Biochemist: A lone tryptophan sits among the strand residues that form this site on the target, a DUF2577 domain-containing protein from the Terrabacteria group.

The target sequence is MLKCIIKIETLPSTSPKVGEVISVAPLKVKWGEQIVITADKLVLPKLFTSGYKIPNRYQDTEGLMIDEYLEWKVDLRLGDRLILVPDEYLKIWYVFDVI

The starting minibinder is GTVIYRDEIRLRPRGERLRFVVEFRGPRGSPEINELYRLMFRQVFRAVRIKAEQLEERAERRGMSLERVERILQNFQRQAQEEIFEDFRPILQ

The predicted pose of the binder on its target:
Amino acid sequence: MLKCIIKIETLPSTSPKVGEVISVAPLKVKWGEQIVITADKLVLPKLFTSGYKIPNRYQDTEGLMIDEYLEWKVDLRLGDRLILVPDEYLKIWYVFDVI
Amino acid sequence: GTVIYRDEIRLRPRGERLRFVVEFRGPRGSPEINELYRLMFRQVFRAVRIKAEQLEERAERRGMSLERVERILQNFQRQAQEEIFEDFRPILQ
Repeated sequence: MLKCIIKIETLPSTSPKVGEVISVAPLKVKWGEQIVITADKLVLPKLFTSGYKIPNRYQDTEGLMIDEYLEWKVDLRLGDRLILVPDEYLKIWYVFDVI
Repeated sequence: GTVIYRDEIRLRPRGERLRFVVEFRGPRGSPEINELYRLMFRQVFRAVRIKAEQLEERAERRGMSLERVERILQNFQRQAQEEIFEDFRPILQ
């Protein structure tokens, strides 16, 4: 019986991987030459989902308290390059940012 | 030990120079952990930069002092760090 030697390429321990958005509705990300990551396997930060709503509270020149928010959301687009961190078992990919 | 993540934003509200430093102190961990904190810091920095550009424009229109712009940015930085850190906290564990 021939022994089959399977080489499993491990992810570099020091660097995230880059994926490319190839569909936006539904979200699909190409990772490497042959892997397509579907939306159910991606974990997105608020920046790309609901957006951040960051408090911006200060006093105006008359002493009145101003209570505002920065709302910051980025819509992903075809061709966007994403910084991805996969889990150990390649079951989920965490999205950290867009380049 | 700690790792310090630092960058600066240079603004000219009403033509006067303001240099605002964004700084975060994180744990010293493995190279992988340090890289995750660096990525998180860069997202905090981008939020502060967006706010700083908005305040630069508002200072031009409404005559805000450099001191006031800086104080608002200091407070905003703390809140941005809290919001973004909470978003990434599950990944860091």

How do they meet?

Structural biologist: Two binder helices lie against the target, the first touching that tryptophan, Trp72. All the structures and outcomes here come from computation, and none is verified by measurement. Each mutant is a variant of the binder, compared with the parent sequence, meaning the best design so far.

Biochemist: Does tyrosine in place of Glu32 improve binding?

Structural biologist: No, predicted binding stays about the same. Glu32, in the first helix, touches and hydrogen-bonds to the target's Ser13. Tyrosine rests against the target's Val85 instead, apparently an even trade of polar for hydrophobic contact.

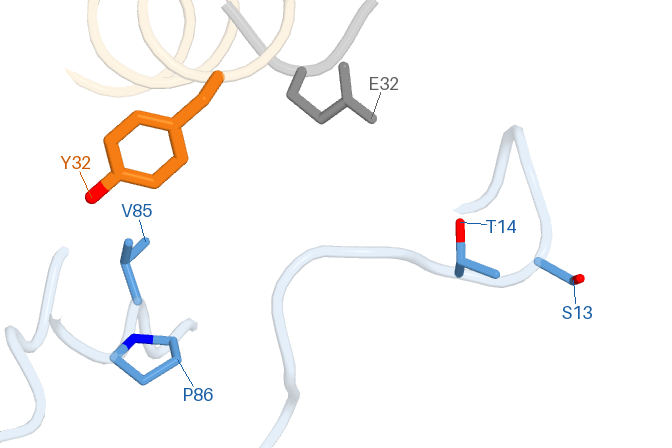
Tyrosine in place of Glu32 near Ser13 and Val85, with the old side chain gray, the new one orange and target residues blue. Each close-up shows one of several predicted models, with close polar atoms joined by dashes; a bond that most other predictions lack is treated as absent in the text.

Biochemist: Is alanine in place of Phe76 a gain, a loss or neutral?

Structural biologist: A large predicted loss. From the second helix, the ring covers the target's Ile54, Asn56 and Leu70, whereas alanine only grazes Ile54. The binder's Ala80 and Glu83 also lose touch with Ile54, suggesting that the ring anchors this whole stretch.

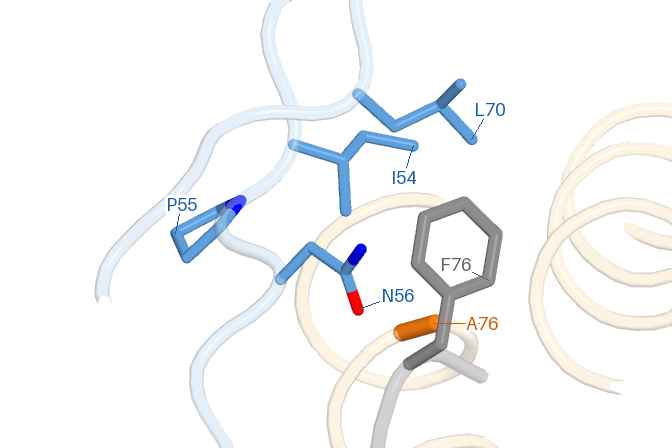
Alanine in place of Phe76, with the target's Ile54, Asn56 and Leu70.

Biochemist: Weaker or stronger with asparagine in place of Ile72?

Structural biologist: Stronger, in the prediction. Isoleucine, in the second helix, simply leans on the target's Tyr58. Asparagine keeps that contact and hydrogen-bonds to the target's Asn56, as the binder's Asn75 now does too. An amide seems to suit this polar stretch of strand, even though the binder's Arg68 lets go of the target's Gln59 and Asp60. This mutant becomes the parent sequence.

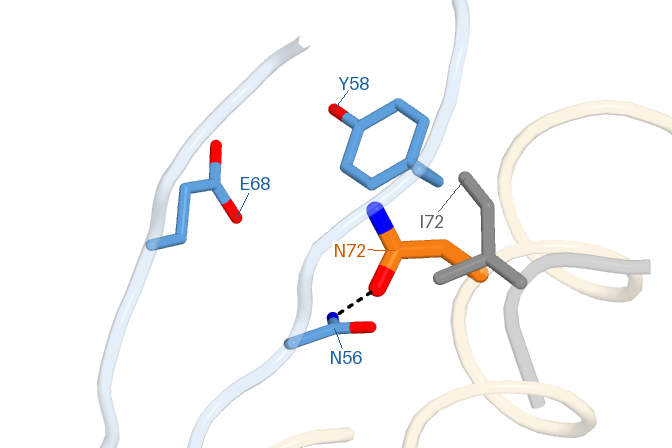
Asparagine in place of Ile72, with the target's Asn56, Tyr58 and Glu68.

Biochemist: Should valine in place of Ala47 keep, gain or lose binding?

Structural biologist: It is expected to keep it. Alanine in the first helix touches the target's Trp72, and valine reaches Ile54 as well. But the binder shifts, and its Lys51 replaces its Ile50 against the target's Leu70, so the extra bulk seems only to rearrange the packing.

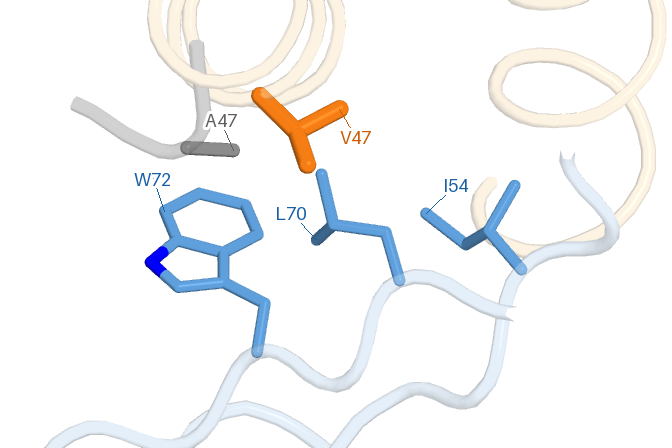
Valine in place of Ala47, with the target's Ile54, Leu70 and Trp72.

Biochemist: Does lysine in place of Ile84 help?

Structural biologist: No, modelled binding is far worse. Isoleucine in the second helix sits against the target's Tyr52. Lysine touches both Tyr52 and Trp72, but probably brings a charge into hydrophobic surroundings with no partner. The binder moves, and its Arg42 loses a salt bridge to the target's Asp97.

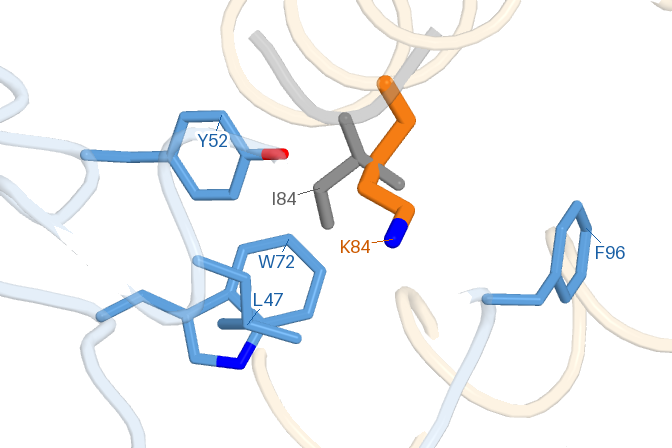
Lysine in place of Ile84, with the old binder laid onto the new pose and the target's Leu47, Tyr52, Trp72 and Phe96.

Biochemist: How would you label glutamate in place of Gln54?

Structural biologist: As a predicted loss. Either side chain, in the first helix, only brushes the target's Leu70, so the local contacts don't explain it. Further along, the binder's Gln43 loses its packing against the target's Leu47 and Trp72.

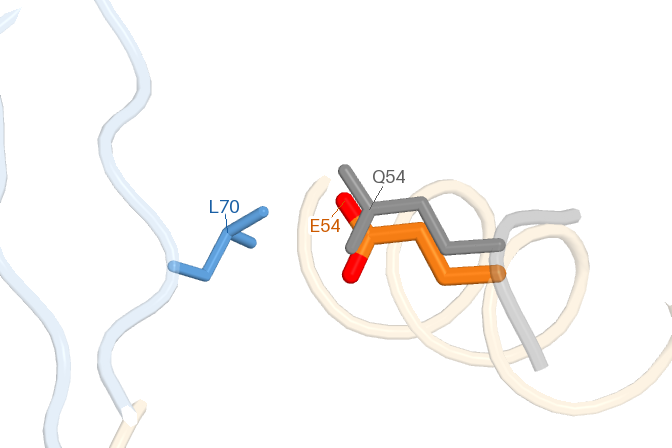
Glutamate in place of Gln54, with the target's Leu70.

Biochemist: Is the binder weaker or stronger with tyrosine in place of Arg46?

Structural biologist: Much weaker, as computed. This first-helix arginine lies against the target's Trp72 and forms a salt bridge with Asp97. Tyrosine keeps the packing but cannot supply the charge, which likely accounts for much of the loss. The binder's Gln43 also drops its contacts with the target's Leu47 and Tyr52.

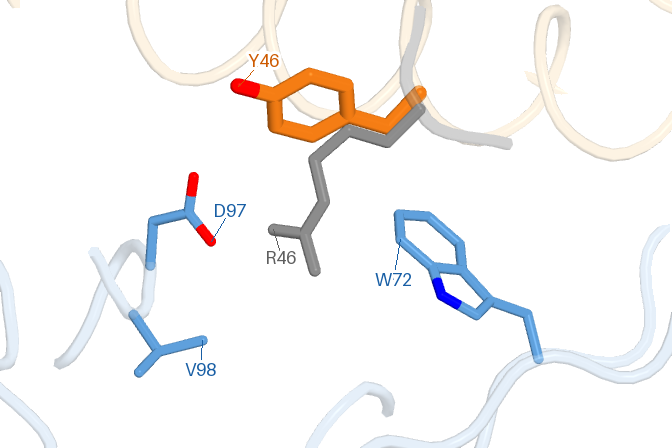
Tyrosine in place of Arg46, with the target's Trp72 and Asp97.

Biochemist: What is expected of tryptophan in place of Gln93?

Structural biologist: It is likely to lose binding. Neither side chain holds a steady target contact from the binder's tail, so the cause is unclear. The binder does shift, with its Glu83 gaining a salt bridge to the target's Lys46 and its Gln43 parting from the target's Leu47 and Tyr52.

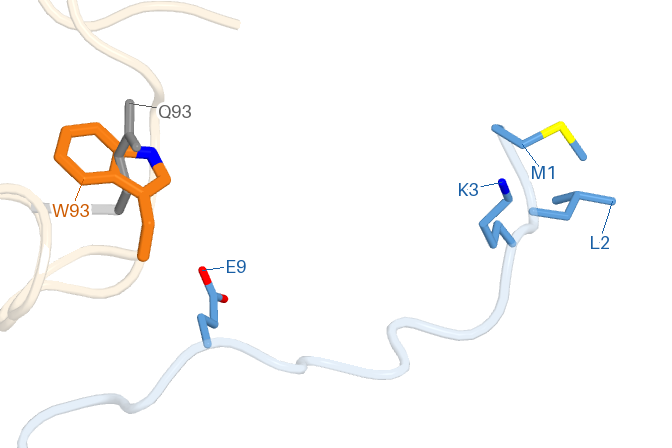
Tryptophan in place of Gln93, with the target's Met1, Leu2, Lys3 and Glu9.

Biochemist: Does valine in place of Ile84 bind better?

Structural biologist: No, it is predicted to bind worse. Valine still touches the target's Tyr52, but the binder shifts and its Asn75 loses the hydrogen bond to the target's Asn56. With lysine failing too, this position appears to need both the hydrophobicity and the size of isoleucine.

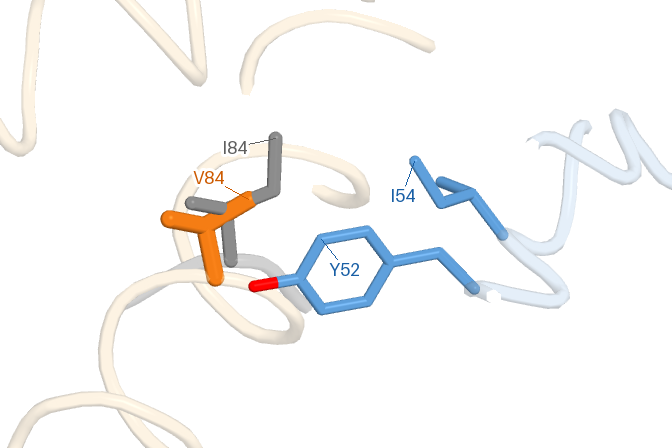
Valine in place of Ile84, with the target's Tyr52 and Ile54.

Biochemist: Gain, loss or neutral for valine in place of Gln93?

Structural biologist: Neutral, in the model. Like glutamine, valine makes no lasting contact with the target. The tail evidently tolerates a small hydrophobic residue, so tryptophan's trouble may be its bulk.

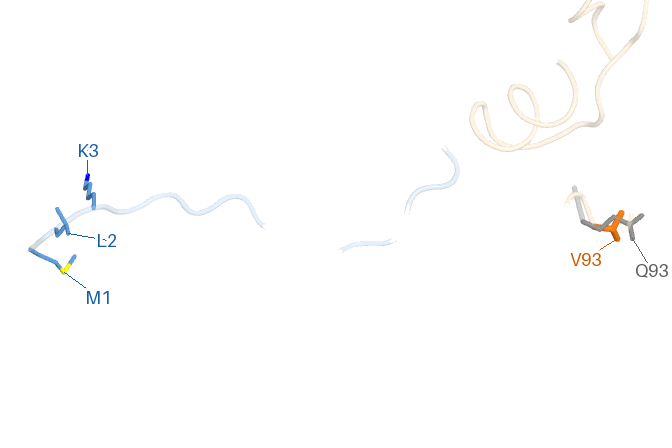
Valine in place of Gln93, with the target's Met1, Leu2 and Lys3.

Biochemist: Weaker or stronger with valine in place of Glu83?

Structural biologist: Predicted to be stronger. Glutamate in the second helix lies over the target's Ile54 and Pro55, while valine settles against Tyr52 and Ile54. A nonpolar side chain plausibly suits that patch better than a carboxylate, enough to outweigh a lost hydrogen bond from the binder's Asn75 to the target's Asn56. The parent sequence now carries Asn72 and Val83.

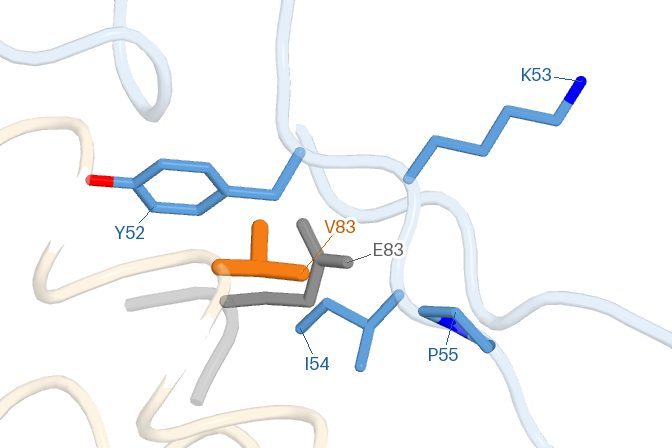
Valine in place of Glu83, with the target's Tyr52, Ile54 and Pro55.

Biochemist: Would valine in place of Ile91 keep, gain or lose binding?

Structural biologist: It is likely to keep it. From the end of the second helix, both side chains reach the target's Tyr94 and Phe96. The binder's Glu35 slips off the target's Pro16, but losing one carbon seems to matter less here than at binder position 84.

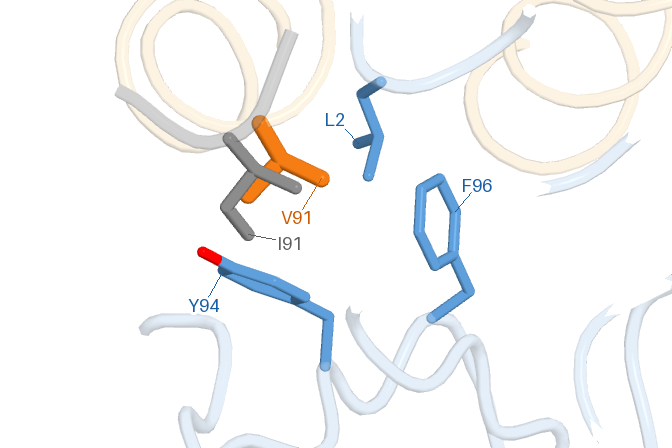
Valine in place of Ile91, with the target's Tyr94 and Phe96.

Biochemist: On this parent sequence, does valine in place of Ala47 improve binding?

Structural biologist: No, here computed binding falls. Valine again adds the target's Ile54 to its contact with Trp72, but the binder's Gln43 loses its hydrogen bond to the target's Tyr52. With Val83 also against Ile54, the area may be crowded. A substitution that is harmless in one background can be costly in another.

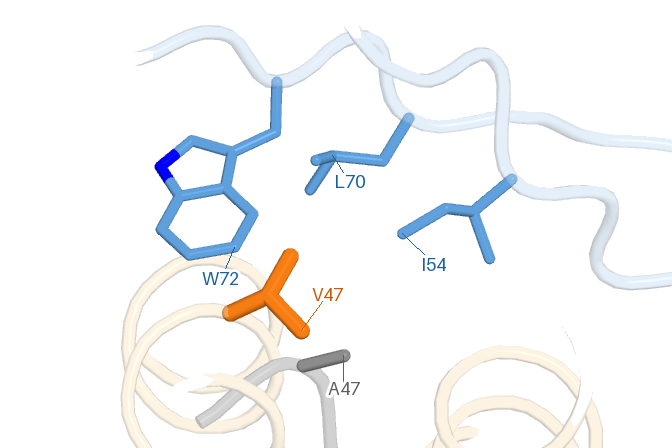
Valine in place of Ala47, with the target's Ile54, Leu70 and Trp72.

Biochemist: What label fits phenylalanine in place of Met64?

Structural biologist: Neutral, by prediction. This residue is in the loop between the two helices, and neither side chain stays in touch with the target, so the ring presumably has nothing to add.

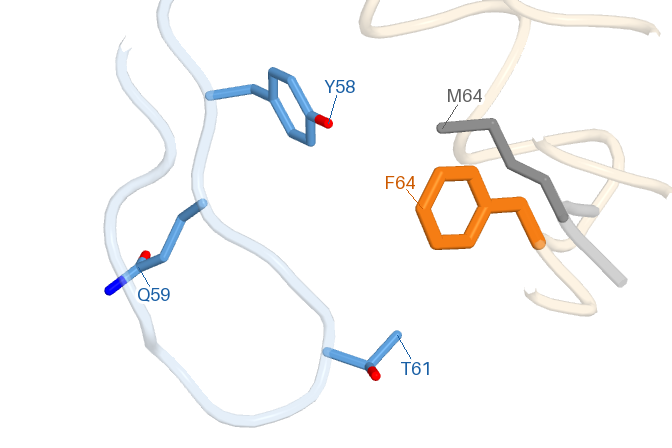
Phenylalanine in place of Met64, with the target's Tyr58, Gln59 and Thr61.

Biochemist: Is binding weaker or stronger with glutamate in place of Arg62?

Structural biologist: Stronger, as modelled. Neither residue makes steady target contact from the end of the first helix, so the effect looks indirect. The binder's Arg68 gains a salt bridge to the target's Asp60, and its Glu67 and Arg71 meet the target's Thr61 and Tyr58, while its Arg58 loses a hydrogen bond to Tyr58. Reversing the charge may help position this arginine-rich end of the binder. Glu62 joins the parent sequence.

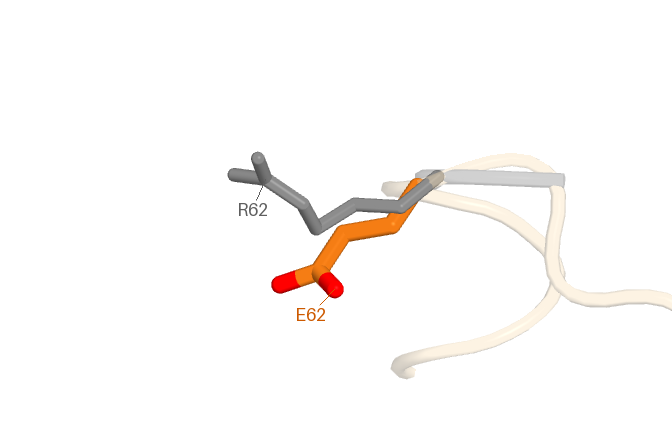
Glutamate in place of Arg62, with the old binder laid onto the new pose and no target residue close enough to draw.

Biochemist: What is the expectation for proline in place of Asp87?

Structural biologist: It is likely to lose a great deal of binding. The aspartate fits against the target's Pro45, Lys46 and Tyr52, hydrogen-bonding to Tyr52 and the Lys46 backbone. Proline keeps none of this, the binder moves, and its Ile91 leaves the target's Phe96. Proline may also distort the second helix, so the lost bonds need not be the whole cause.

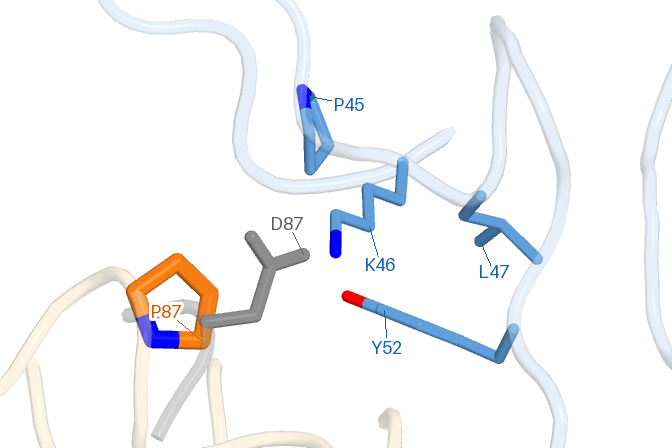
Proline in place of Asp87, with the target's Pro45, Lys46 and Tyr52.

Biochemist: Does phenylalanine in place of Arg46 raise binding?

Structural biologist: No, predicted binding drops. Like tyrosine, it keeps the target's Trp72 but gives up the salt bridge to Asp97, and the contacts that arrived with Glu62 disappear too. Both aromatic mutants suggest that packing on the tryptophan cannot make up for the missing charge.

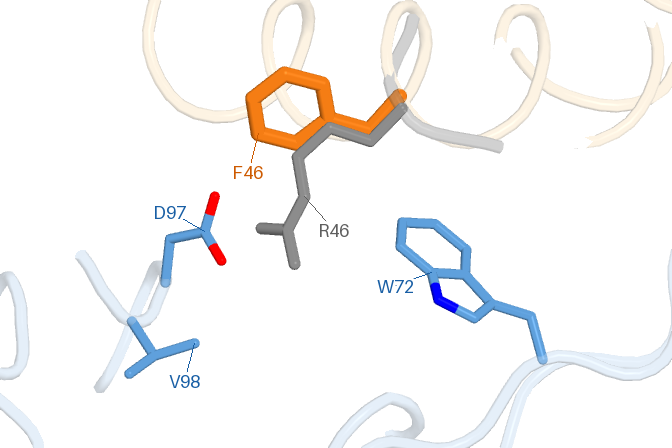
Phenylalanine in place of Arg46, with the target's Trp72 and Asp97.

Biochemist: Is arginine in place of Leu39 a gain, a loss or neutral?

Structural biologist: A computed loss. Leucine in the first helix nestles among the target's Pro16, Ile83 and Phe96. Arginine retains only Ile83 and reaches for a salt bridge with Asp97, while the binder's Gln43 loses the target's Tyr52 and Trp72. Asp97 already has arginine partners, so another probably cannot repay the hydrophobic packing.

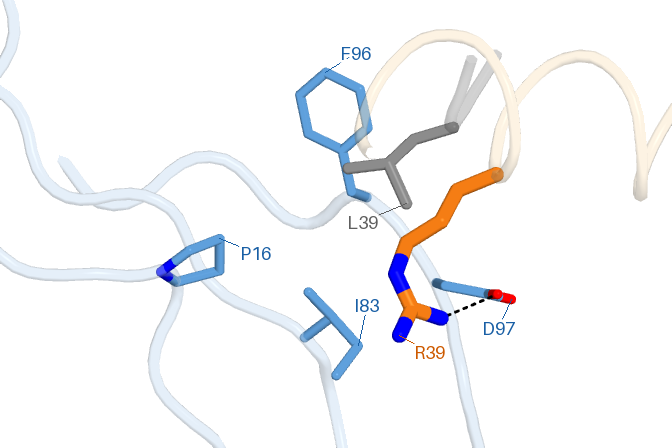
Arginine in place of Leu39, with the target's Pro16, Ile83, Phe96 and Asp97.

Biochemist: Weaker or stronger with arginine in place of Gln43?

Structural biologist: Weaker, in the prediction. This first-helix glutamine touches the target's Leu47 and Trp72 and hydrogen-bonds to Tyr52 and the Phe96 backbone. Arginine keeps all that and adds a salt bridge to Asp97. Yet the binder shifts, and its Leu36, Leu39 and Phe88 part from the target's Val85, Pro16 and Pro45, respectively. The longer side chain may pry the surrounding packing apart.

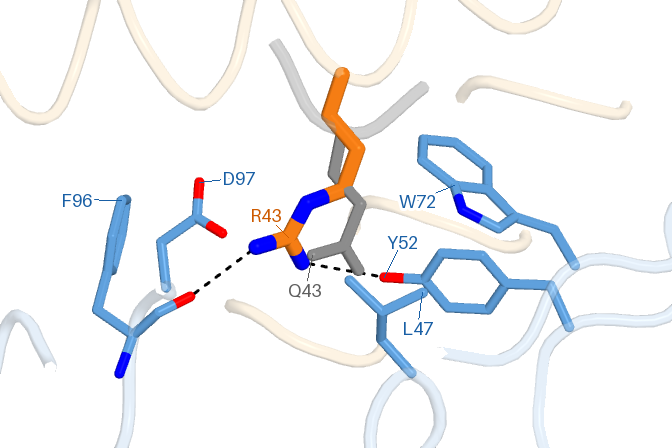
Arginine in place of Gln43, with the target's Leu47, Tyr52, Trp72, Phe96 and Asp97.

Biochemist: Which design comes out best overall?

Structural biologist: The one with Glu62, Asn72 and Val83. It is predicted to bind far better than the starting design, and its interface is modelled with confidence.

Its sequence is GTVIYRDEIRLRPRGERLRFVVEFRGPRGSPEINELYRLMFRQVFRAVRIKAEQLEERAEREGMSLERVERNLQNFQRQAQEVIFEDFRPILQ

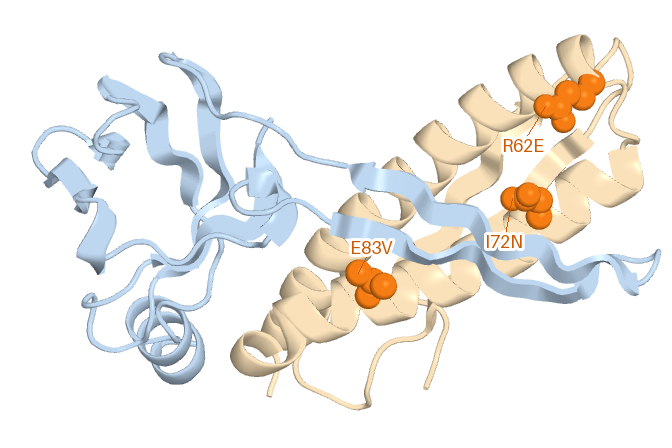
The final complex, with the target pale blue, the binder pale orange and the side chains that differ from the start as orange spheres.

Biochemist: So what does this target want from a binder?

Structural biologist: The predictions favor well-fitted hydrophobic packing with polar partners at particular spots. On the binder, that means a large ring at Phe76 over the target's Ile54 and Leu70, Val83 and Ile84 against the target's Tyr52, and Leu39 against the target's Pro16, Ile83 and Phe96. The polar roles go to the binder's Arg46, spanning the target's Trp72 and Asp97, its Gln43 and Asp87, bonding to the target's Tyr52 and backbone, and its Asn72, bonding to the target's Asn56. Glutamate at binder position 62 appears to help indirectly.

The predictions disfavor shrinking binder residues 76 or 84, putting a charge at 39, 43, 54 or 84, replacing Arg46 with an aromatic, and placing proline at 87 or tryptophan at 93. Position 47 is safest small, while 32, 64 and 91 tolerate the substitutions tried. An added salt bridge is not favored when it comes at the cost of the hydrophobic packing around it.